Designing a minibinder against a SnoaL-like polyketide cyclase

Target sequence: MKTTIKMILSGILALSTTVAFSQGSLNPSKKTNPVVTRLETKNTEFVKKFIDQVINGGKVNLIDKFWNPDMIWRGGSLGEINGIANYKAFAKANIGGAFTDMHLEVKDILAKGDKVMVNFTNSGKNTGEFMGRKATGINAKWNGMGMYRLKDGKITEATFSEDILDLLMQLGIFKL

Starting binder: SAQEVLEAYKAMSLKEKKKALYDLQKEFKDSGEPLDREEFKAMMMVAKNYVDKVGLNLAEVFAGGGFSEFLDKLEKEL

Predicted starting complex, target first:
Amino acid sequence: MKTTIKMILSGILALSTTVAFSQGSLNPSKKTNPVVTRLETKNTEFVKKFIDQVINGGKVNLIDKFWNPDMIWRGGSLGEINGIANYKAFAKANIGGAFTDMHLEVKDILAKGDKVMVNFTNSGKNTGEFMGRKATGINAKWNGMGMYRLKDGKITEATFSEDILDLLMQLGIFKL
Amino acid sequence: SAQEVLEAYKAMSLKEKKKALYDLQKEFKDSGEPLDREEFKAMMMVAKNYVDKVGLNLAEVFAGGGFSEFLDKLEKEL
């Protein structure tokens, strides 16, 4: 690592440019509206069903029932997945991938307007190659948060922030 | 700093970028040593810059066997 970093630095020095992406706005609404509350309950149940059947149940063939075709999946520093075909390919690549016995446990779930926020814990056993490193056999567990936005009864986008640093430390890839 | 590494990388030609990225990732794989904070930042920032430019996704690269396939493809293009 240090050798290659030194070679890169010996070439050229310049300042970096930071790219920032903004999400949609929050819509402040007045107090309870029965139509909005029923939508929020429906959206909460829909996201829970997606997590249960696809994420935890492995039923990747059901992705089309949950997501808008023009969906956007935002993984933070790892980038975006645009479009349902790309998302299905990503989901299939993760079956039998670096981790087995994957499970997303919902700790809290809250809906406001067209958004569903999920506080969760991910877990899995490292049984395959991850970031070019051999399987460790370690049972890893890490926290995360996500926001799902829905329109017309389907998920149009999701944004996640997971404690990948904790995962990498558990696997011996990163140290403080 | 990881920022300095990224800026030096960004100033490279495409061929030089592929080699630098390959060397960085290969050294990481072969060493087996855990990365410290600045090493990890440098690795991730350089990788993100490259995959964004070529229309790939880091989630795909780091998941399962994607990293090995990605590294093999870079090697063949060098």
């Amino acid at each position: 690592m240090k050798t290659t970093i030194k070679m890169i630095l010996s070439g050229i020095l310049a300042l970096s440019t930071t790219v920032a992406f903004s999400q949609g706005s929050l819509n402040p609404s007045k107090k309870t509206n029965p139509v909005v509350t029923r939508l929020e309950t429906k959206n909460t149940e829909f996201v829970k069903k997606f997590i249960d059947q696809v994420i935890n149940g492995g039923k990747v063939n059901l992705i089309d029932k949950f997501w808008n075709p023009d969906m956007i999946w935002r993984g933070g520093s790892l980038g975006e997945i645009n479009g349902i075909a790309n998302y299905k390919a990503f989901a299939k690549a993760n079956i039998g991938g670096a981790f087995t016995d994957m499970h997303l446990e919902v700790k809290d779930i809250l809906a406001k307007g067209d958004k569903v926020m999920v506080n969760f814990t991910n877990s899995g056993k490292n049984t395959g190659e991850f970031m070019g490193r051999k399987a460790t056999g370690i049972n890893a567990k890490w926290n995360g948060m996500g926001m799902y936005r829905l329109k017309d009864g389907k998920i149009t986008e999701a944004t996640f922030s997971e404690d990948i640093l904790d995962l990498l430390m558990q696997l011996g890839i990163f140290k403080l | 700093s990881a920022q300095e590494v990224l800026e030096a990388y960004k100033a490279m030609s495409l061929k030089e970028k592929k080699k630098a990225l390959y060397d960085l990732q290969k050294e990481f794989k072969d060493s087996g040593e855990p990365l410290d904070r600045e090493e990890f930042k440098a690795m991730m920032m350089v990788a993100k810059n490259y995959v964004d430019k070529v229309g790939l996704n880091l989630a795909e690269v780091f998941a399962g066997g994607g990293f090995s396939e990605f590294l093999d493809k870079l090697e063949k293009e060098l």

Nothing here was measured in a lab: the structures are computed, and every effect on binding is a prediction.

1. When A20F, D23Q, E27L and E39Y enter the starting binder, our first parent, predicted binding is greatly weakened. All four positions face the target's N-terminus. Binder A20 lies against target I8, D23 grazes target T4, E39 meets target M1 and I5, and E27 hydrogen-bonds to target T3 and T4. Leucine cannot make those bonds, and the new rings may crowd the site. No reliable pose emerges, and the parent stays.

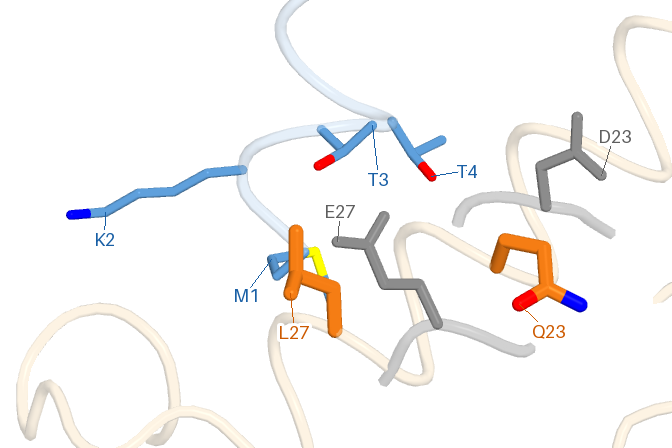
E27L and D23Q on the parent's pose near target M1 to T4, with old side chains gray, new ones orange and target residues blue. Dashes in these pictures mark polar contacts in a single prediction; the description keeps to bonds found in a majority of the models.

2. Predicted binding for the E27Q, P34W, F40I, F62L variant is far below the parent's. Binder P34 normally rests on target F174 and K175, F40 on target L168 and F174, and F62 on target L78 and M131. Shrinking both phenylalanines plausibly loosens this hydrophobic packing, but the variant's placement is too uncertain to check.

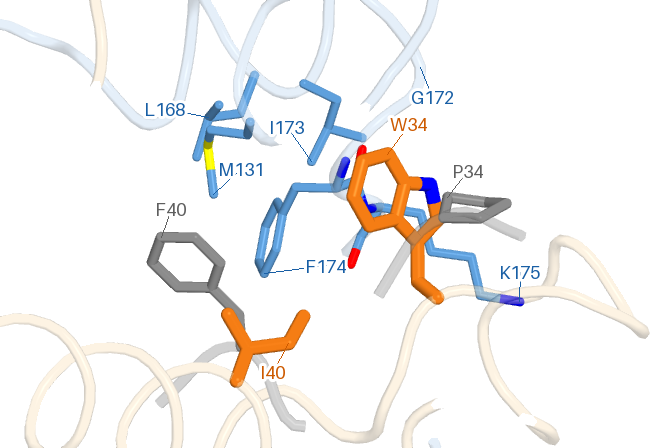
P34W and F40I on the parent's pose, with target L168, F174 and K175.

3. K53Q, E60Q and G65K in the binder strengthen predicted binding, giving a new parent. These positions, in helices 3, 4 and 5, hold no steady target contact before or after, so the contacts do not explain the gain.

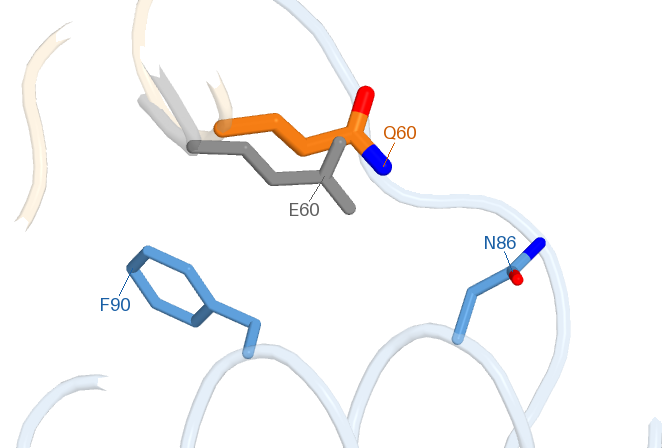
E60Q with target N86 and F90.

4. The D23Y, M44V, N57H variant is predicted to bind far worse and is dropped. In the parent, binder D23 grazes target T4, M44 touches target M131, and loop residue N57 hydrogen-bonds to the backbone of target E80. Valine has less reach than methionine, and histidine may not fit asparagine's place, though no dependable pose confirms either idea.

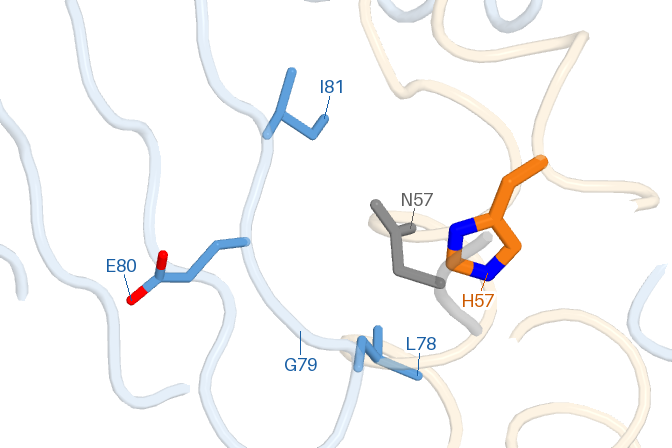
N57H on the parent's pose beside target L78 to I81.

5. With R37M and N57F introduced, modelled binding falls steeply and the pose becomes uncertain. Binder R37, in helix 3, lies against target F174, and methionine removes a charge that could favor that aromatic ring. Phenylalanine cannot supply N57's side-chain hydrogen bonding. Either loss could matter, and the parent stands.

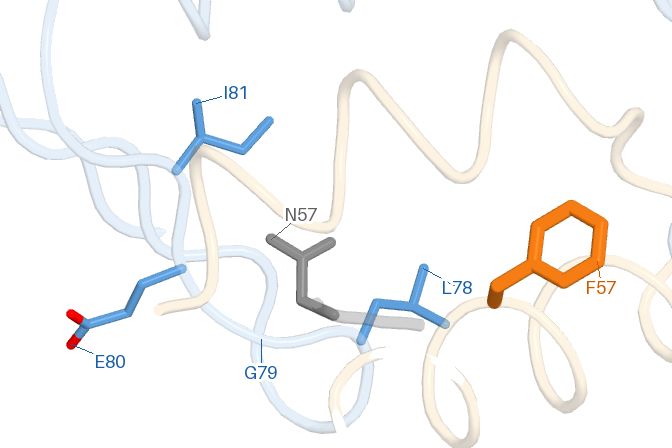
N57F on the parent's pose beside target L78 to I81.

6. Predicted binding for the V51N, L58P variant is higher than the parent's, so both changes carry forward. Binder position 51 has no steady contact either way. At the start of helix 4, L58 packed and backbone-bonded with target L78, whereas P58 rests on target G79. Proline suits a helix's first turn and may settle this segment. New contacts also join binder K29 to target G132, A59 to target I81, and K65 to target E129.

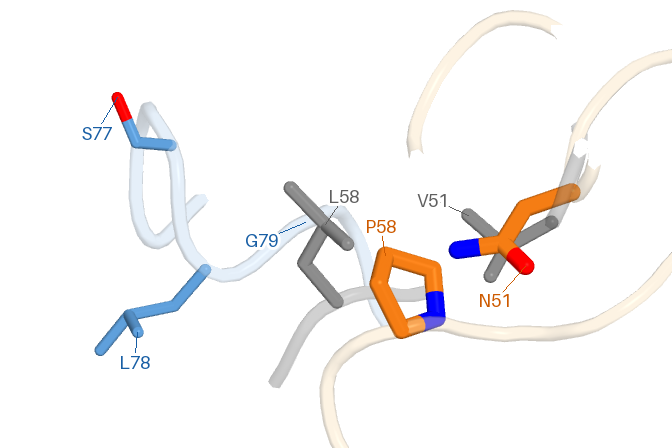
L58P and V51N with target S77, L78 and G79.

7. A11S and K65Y in the binder weaken predicted binding and are discarded. Position 11, in helix 1, makes no steady target contact in either form. Tyrosine loses binder K65's contact with target E129, suggesting that a positive side chain is useful beside this acid.

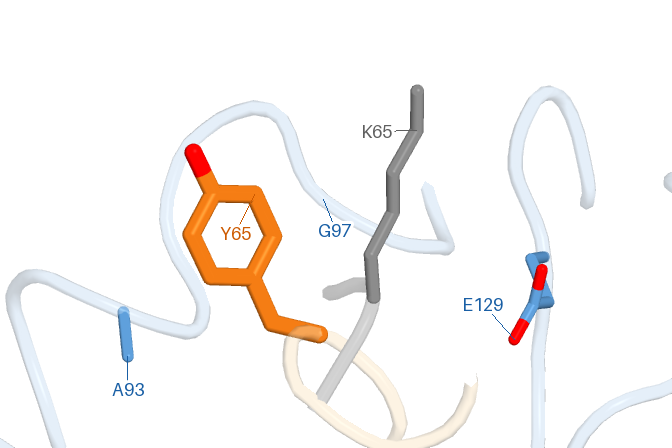
K65Y with target A93, G97 and E129.

8. The Q3W, P58D, A59L, F62P variant is set aside, with far worse predicted binding. Binder Q3 only brushed the target, but A59 nestled against target I81 and F90 and backbone-bonded to target L78. The pose now shifts: binder D58 and L59 merely graze target T18 and S16, and P62 loses phenylalanine's contacts with target L78 and M131. Extra bulk at 59 and a proline later in helix 4 may both disturb the fit.

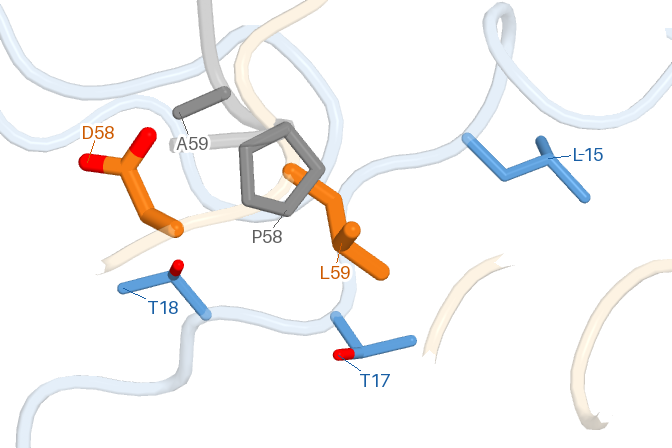
A59L and P58D with target L15, T17 and T18, the old binder laid onto the new pose.

9. When P58L and K65G restore two starting residues, predicted binding weakens sharply. Binder L58 trades proline's packing on target G79 for a faint touch on target S77 and L78, while G65 hardly reaches target E129. This supports keeping the parent's proline and lysine as a pair, without separating their contributions.

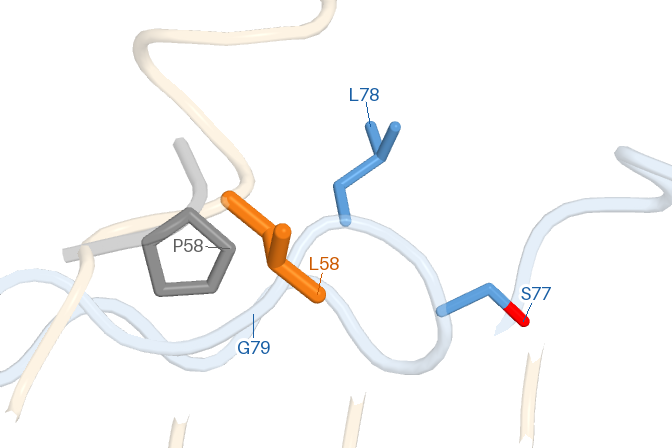
P58L with target S77, L78 and G79.

10. The E27Y, K65E variant falls far below the parent in predicted binding and has no trustworthy pose. Binder E27, in helix 2, was hydrogen-bonding to target M1, T3 and T4, which a bulky tyrosine is unlikely to reproduce. Binder E65 would bring a negative charge toward target E129, probably causing repulsion.

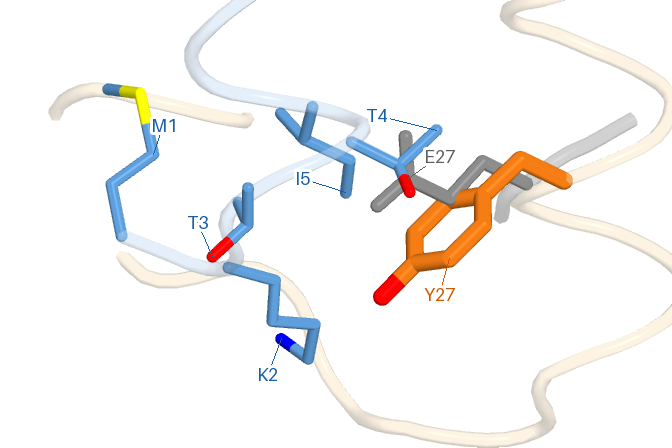
E27Y with target M1 to I5.

11. E4K, E33T and F67W in the binder lower predicted binding, so the parent remains. Position 4 still skims target L9, position 33 keeps its backbone bond to target R133, and W67 still covers target M131 and G132. Binder K65, however, loses target E129. The larger ring nearby in helix 5 may be responsible, but it is not tested alone.

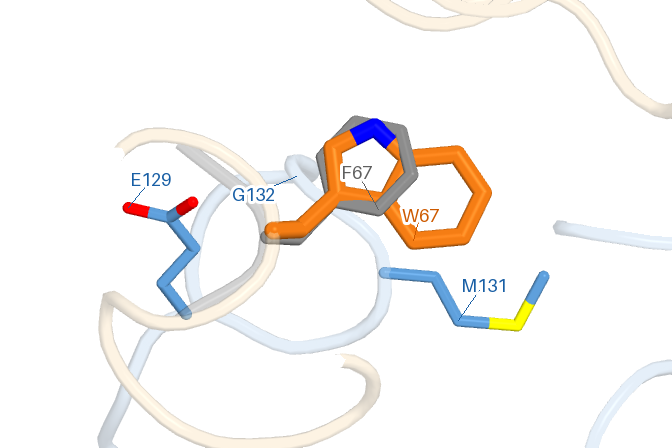
F67W with target E129, M131 and G132.

12. The E27R, K29M, F62Y variant is predicted to bind worse and is not kept. Binder M29 preserves the contact with target G132, but R27 loses glutamate's hydrogen bonds, perhaps because arginine donates where glutamate accepts. Binder Y62 leaves target L78 and only brushes target F130 and M131, so its hydroxyl may suit this greasy patch poorly. The pose shifts, and helix 1 loses contacts with target I8 and L9.

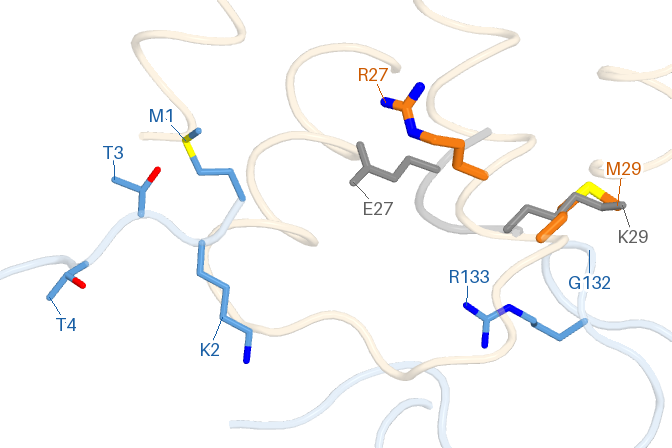
E27R and K29M with target M1 to T4, G132 and R133.

13. Introducing L35P and S68K greatly weakens predicted binding, leaving no convincing pose. Binder loop residue L35 pairs its backbone with target I173 and K175, and proline lacks the amide hydrogen such pairing uses. Binder S68 hydrogen-bonds to target E129. Lysine offers a complementary charge there but may be too long.

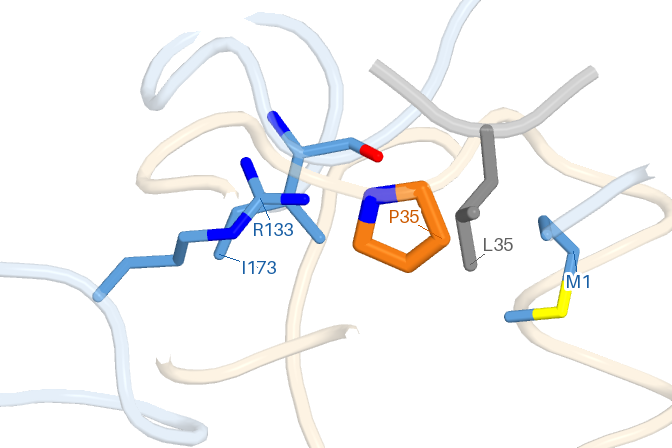
L35P on the parent's pose, with target M1, R133 and I173.

14. Predicted binding for the L24I, L35G, N57F variant is much lower than the parent's, and its placement is unresolved. Binder L24 fits against target M1, T4 and I8, where isoleucine's branching may sit badly. Glycine at 35 could loosen the backbone-paired loop. Binder N57 by now only grazes target E80 and I81, so a lost hydrogen bond there is an unlikely explanation.

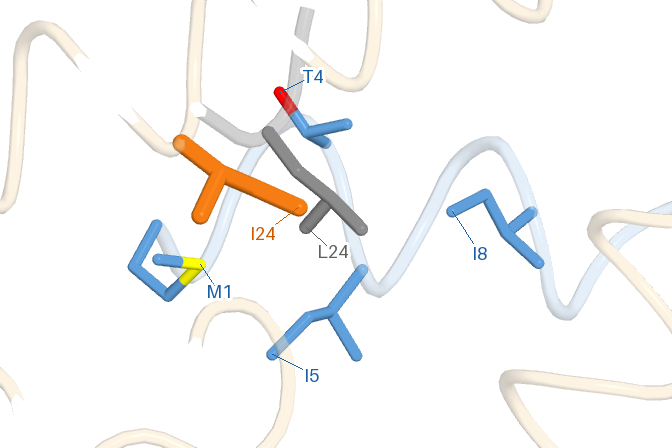
L24I on the parent's pose, with target M1, T4, I5 and I8.

15. E27L, R37Q, F40Y and S68M in the binder sharply reduce predicted binding, and no reliable pose results. The replacements at 27 and 68 remove polar groups that bond to the target's N-terminus and E129. Those at 37 and 40 shorten one partner of target F174 and make another more polar. Any of these could contribute.

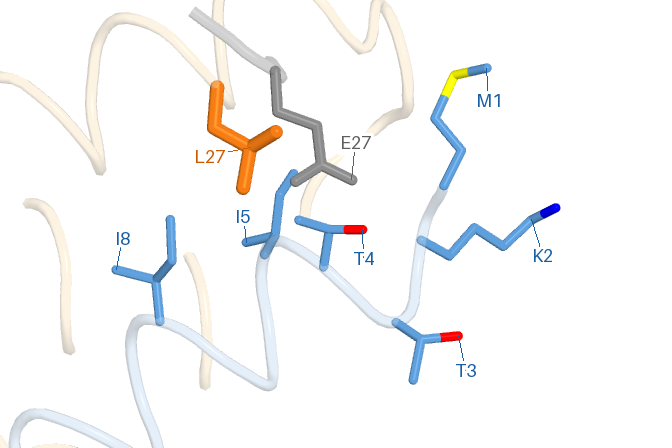
E27L with target M1 to I5 and I8.

16. The A20F, E27L, L35Y, E39K variant is dropped, its predicted binding far worse and its pose uncertain. In the parent, all four positions touch the target's N-terminal stretch. The rings add bulk near target I8 and M1, leucine again removes E27's hydrogen-bonding group, and binder K39 may repel target K2.

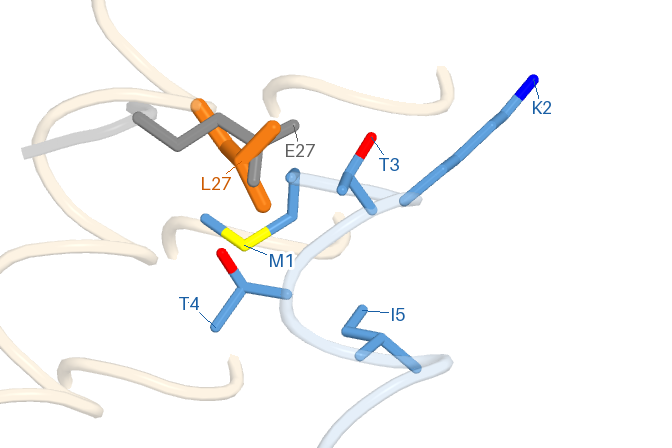
E27L on the parent's pose, with target M1 to I5.

17. When K18R, Q25M, L56G and E75K enter the parent, predicted binding improves greatly, and all are kept. None of these binder positions holds a steady target contact before or after, so the effect is probably indirect, perhaps through loop flexibility at G56. Binder D36 gains target K175, and F62 adds packing on target F130 and a backbone bond to target N94. Meanwhile, binder V5, A8 and M12 release target I8.

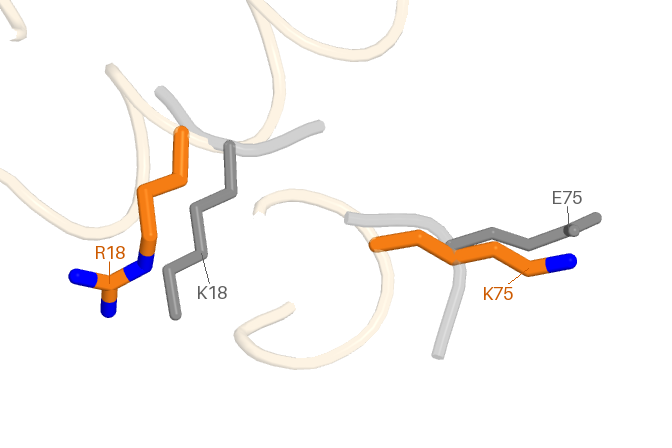
K18R and E75K, with no target residue close enough to be drawn.

The best design combines the changes of variants 3, 6 and 17 and is predicted to bind far better than the start: SAQEVLEAYKAMSLKEKRKALYDLMKEFKDSGEPLDREEFKAMMMVAKNYNDQVGGNPAQVFAGKGFSEFLDKLKKEL

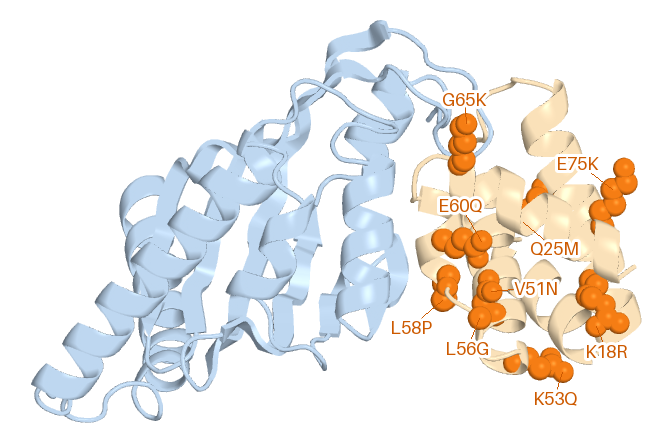
The final complex, with the target pale blue, the binder pale orange and changed side chains as orange spheres.

The predictions favor a hydrophobic core of binder phenylalanines: F28 on target M131, R133 and I173, F40 on target L165, L168 and F174, F62 on target L78, F130 and M131, and F67 on target M131 and G132. Around it, they favor a binder loop at 32 to 35 that backbone-bonds to target R133, I173 and K175, with P34 and R37 against target F174. Small binder residues A59 and A63 suit target F90, while K65 and S68 offer target E129 a positive charge and a short hydrogen-bond donor. Proline at 58 is favored too, possibly for shaping helix 4.

The predictions disfavor proline at binder 35 or 62, altered rings at 40, 62 or 67, aromatics at 57, and loss of K65. Every variant replacing binder E27 also fares worse, although the target's N-terminus is absent from the final confident interface. Since changes always come in groups, these preferences are inferences, and the largest predicted gain comes from positions outside the interface.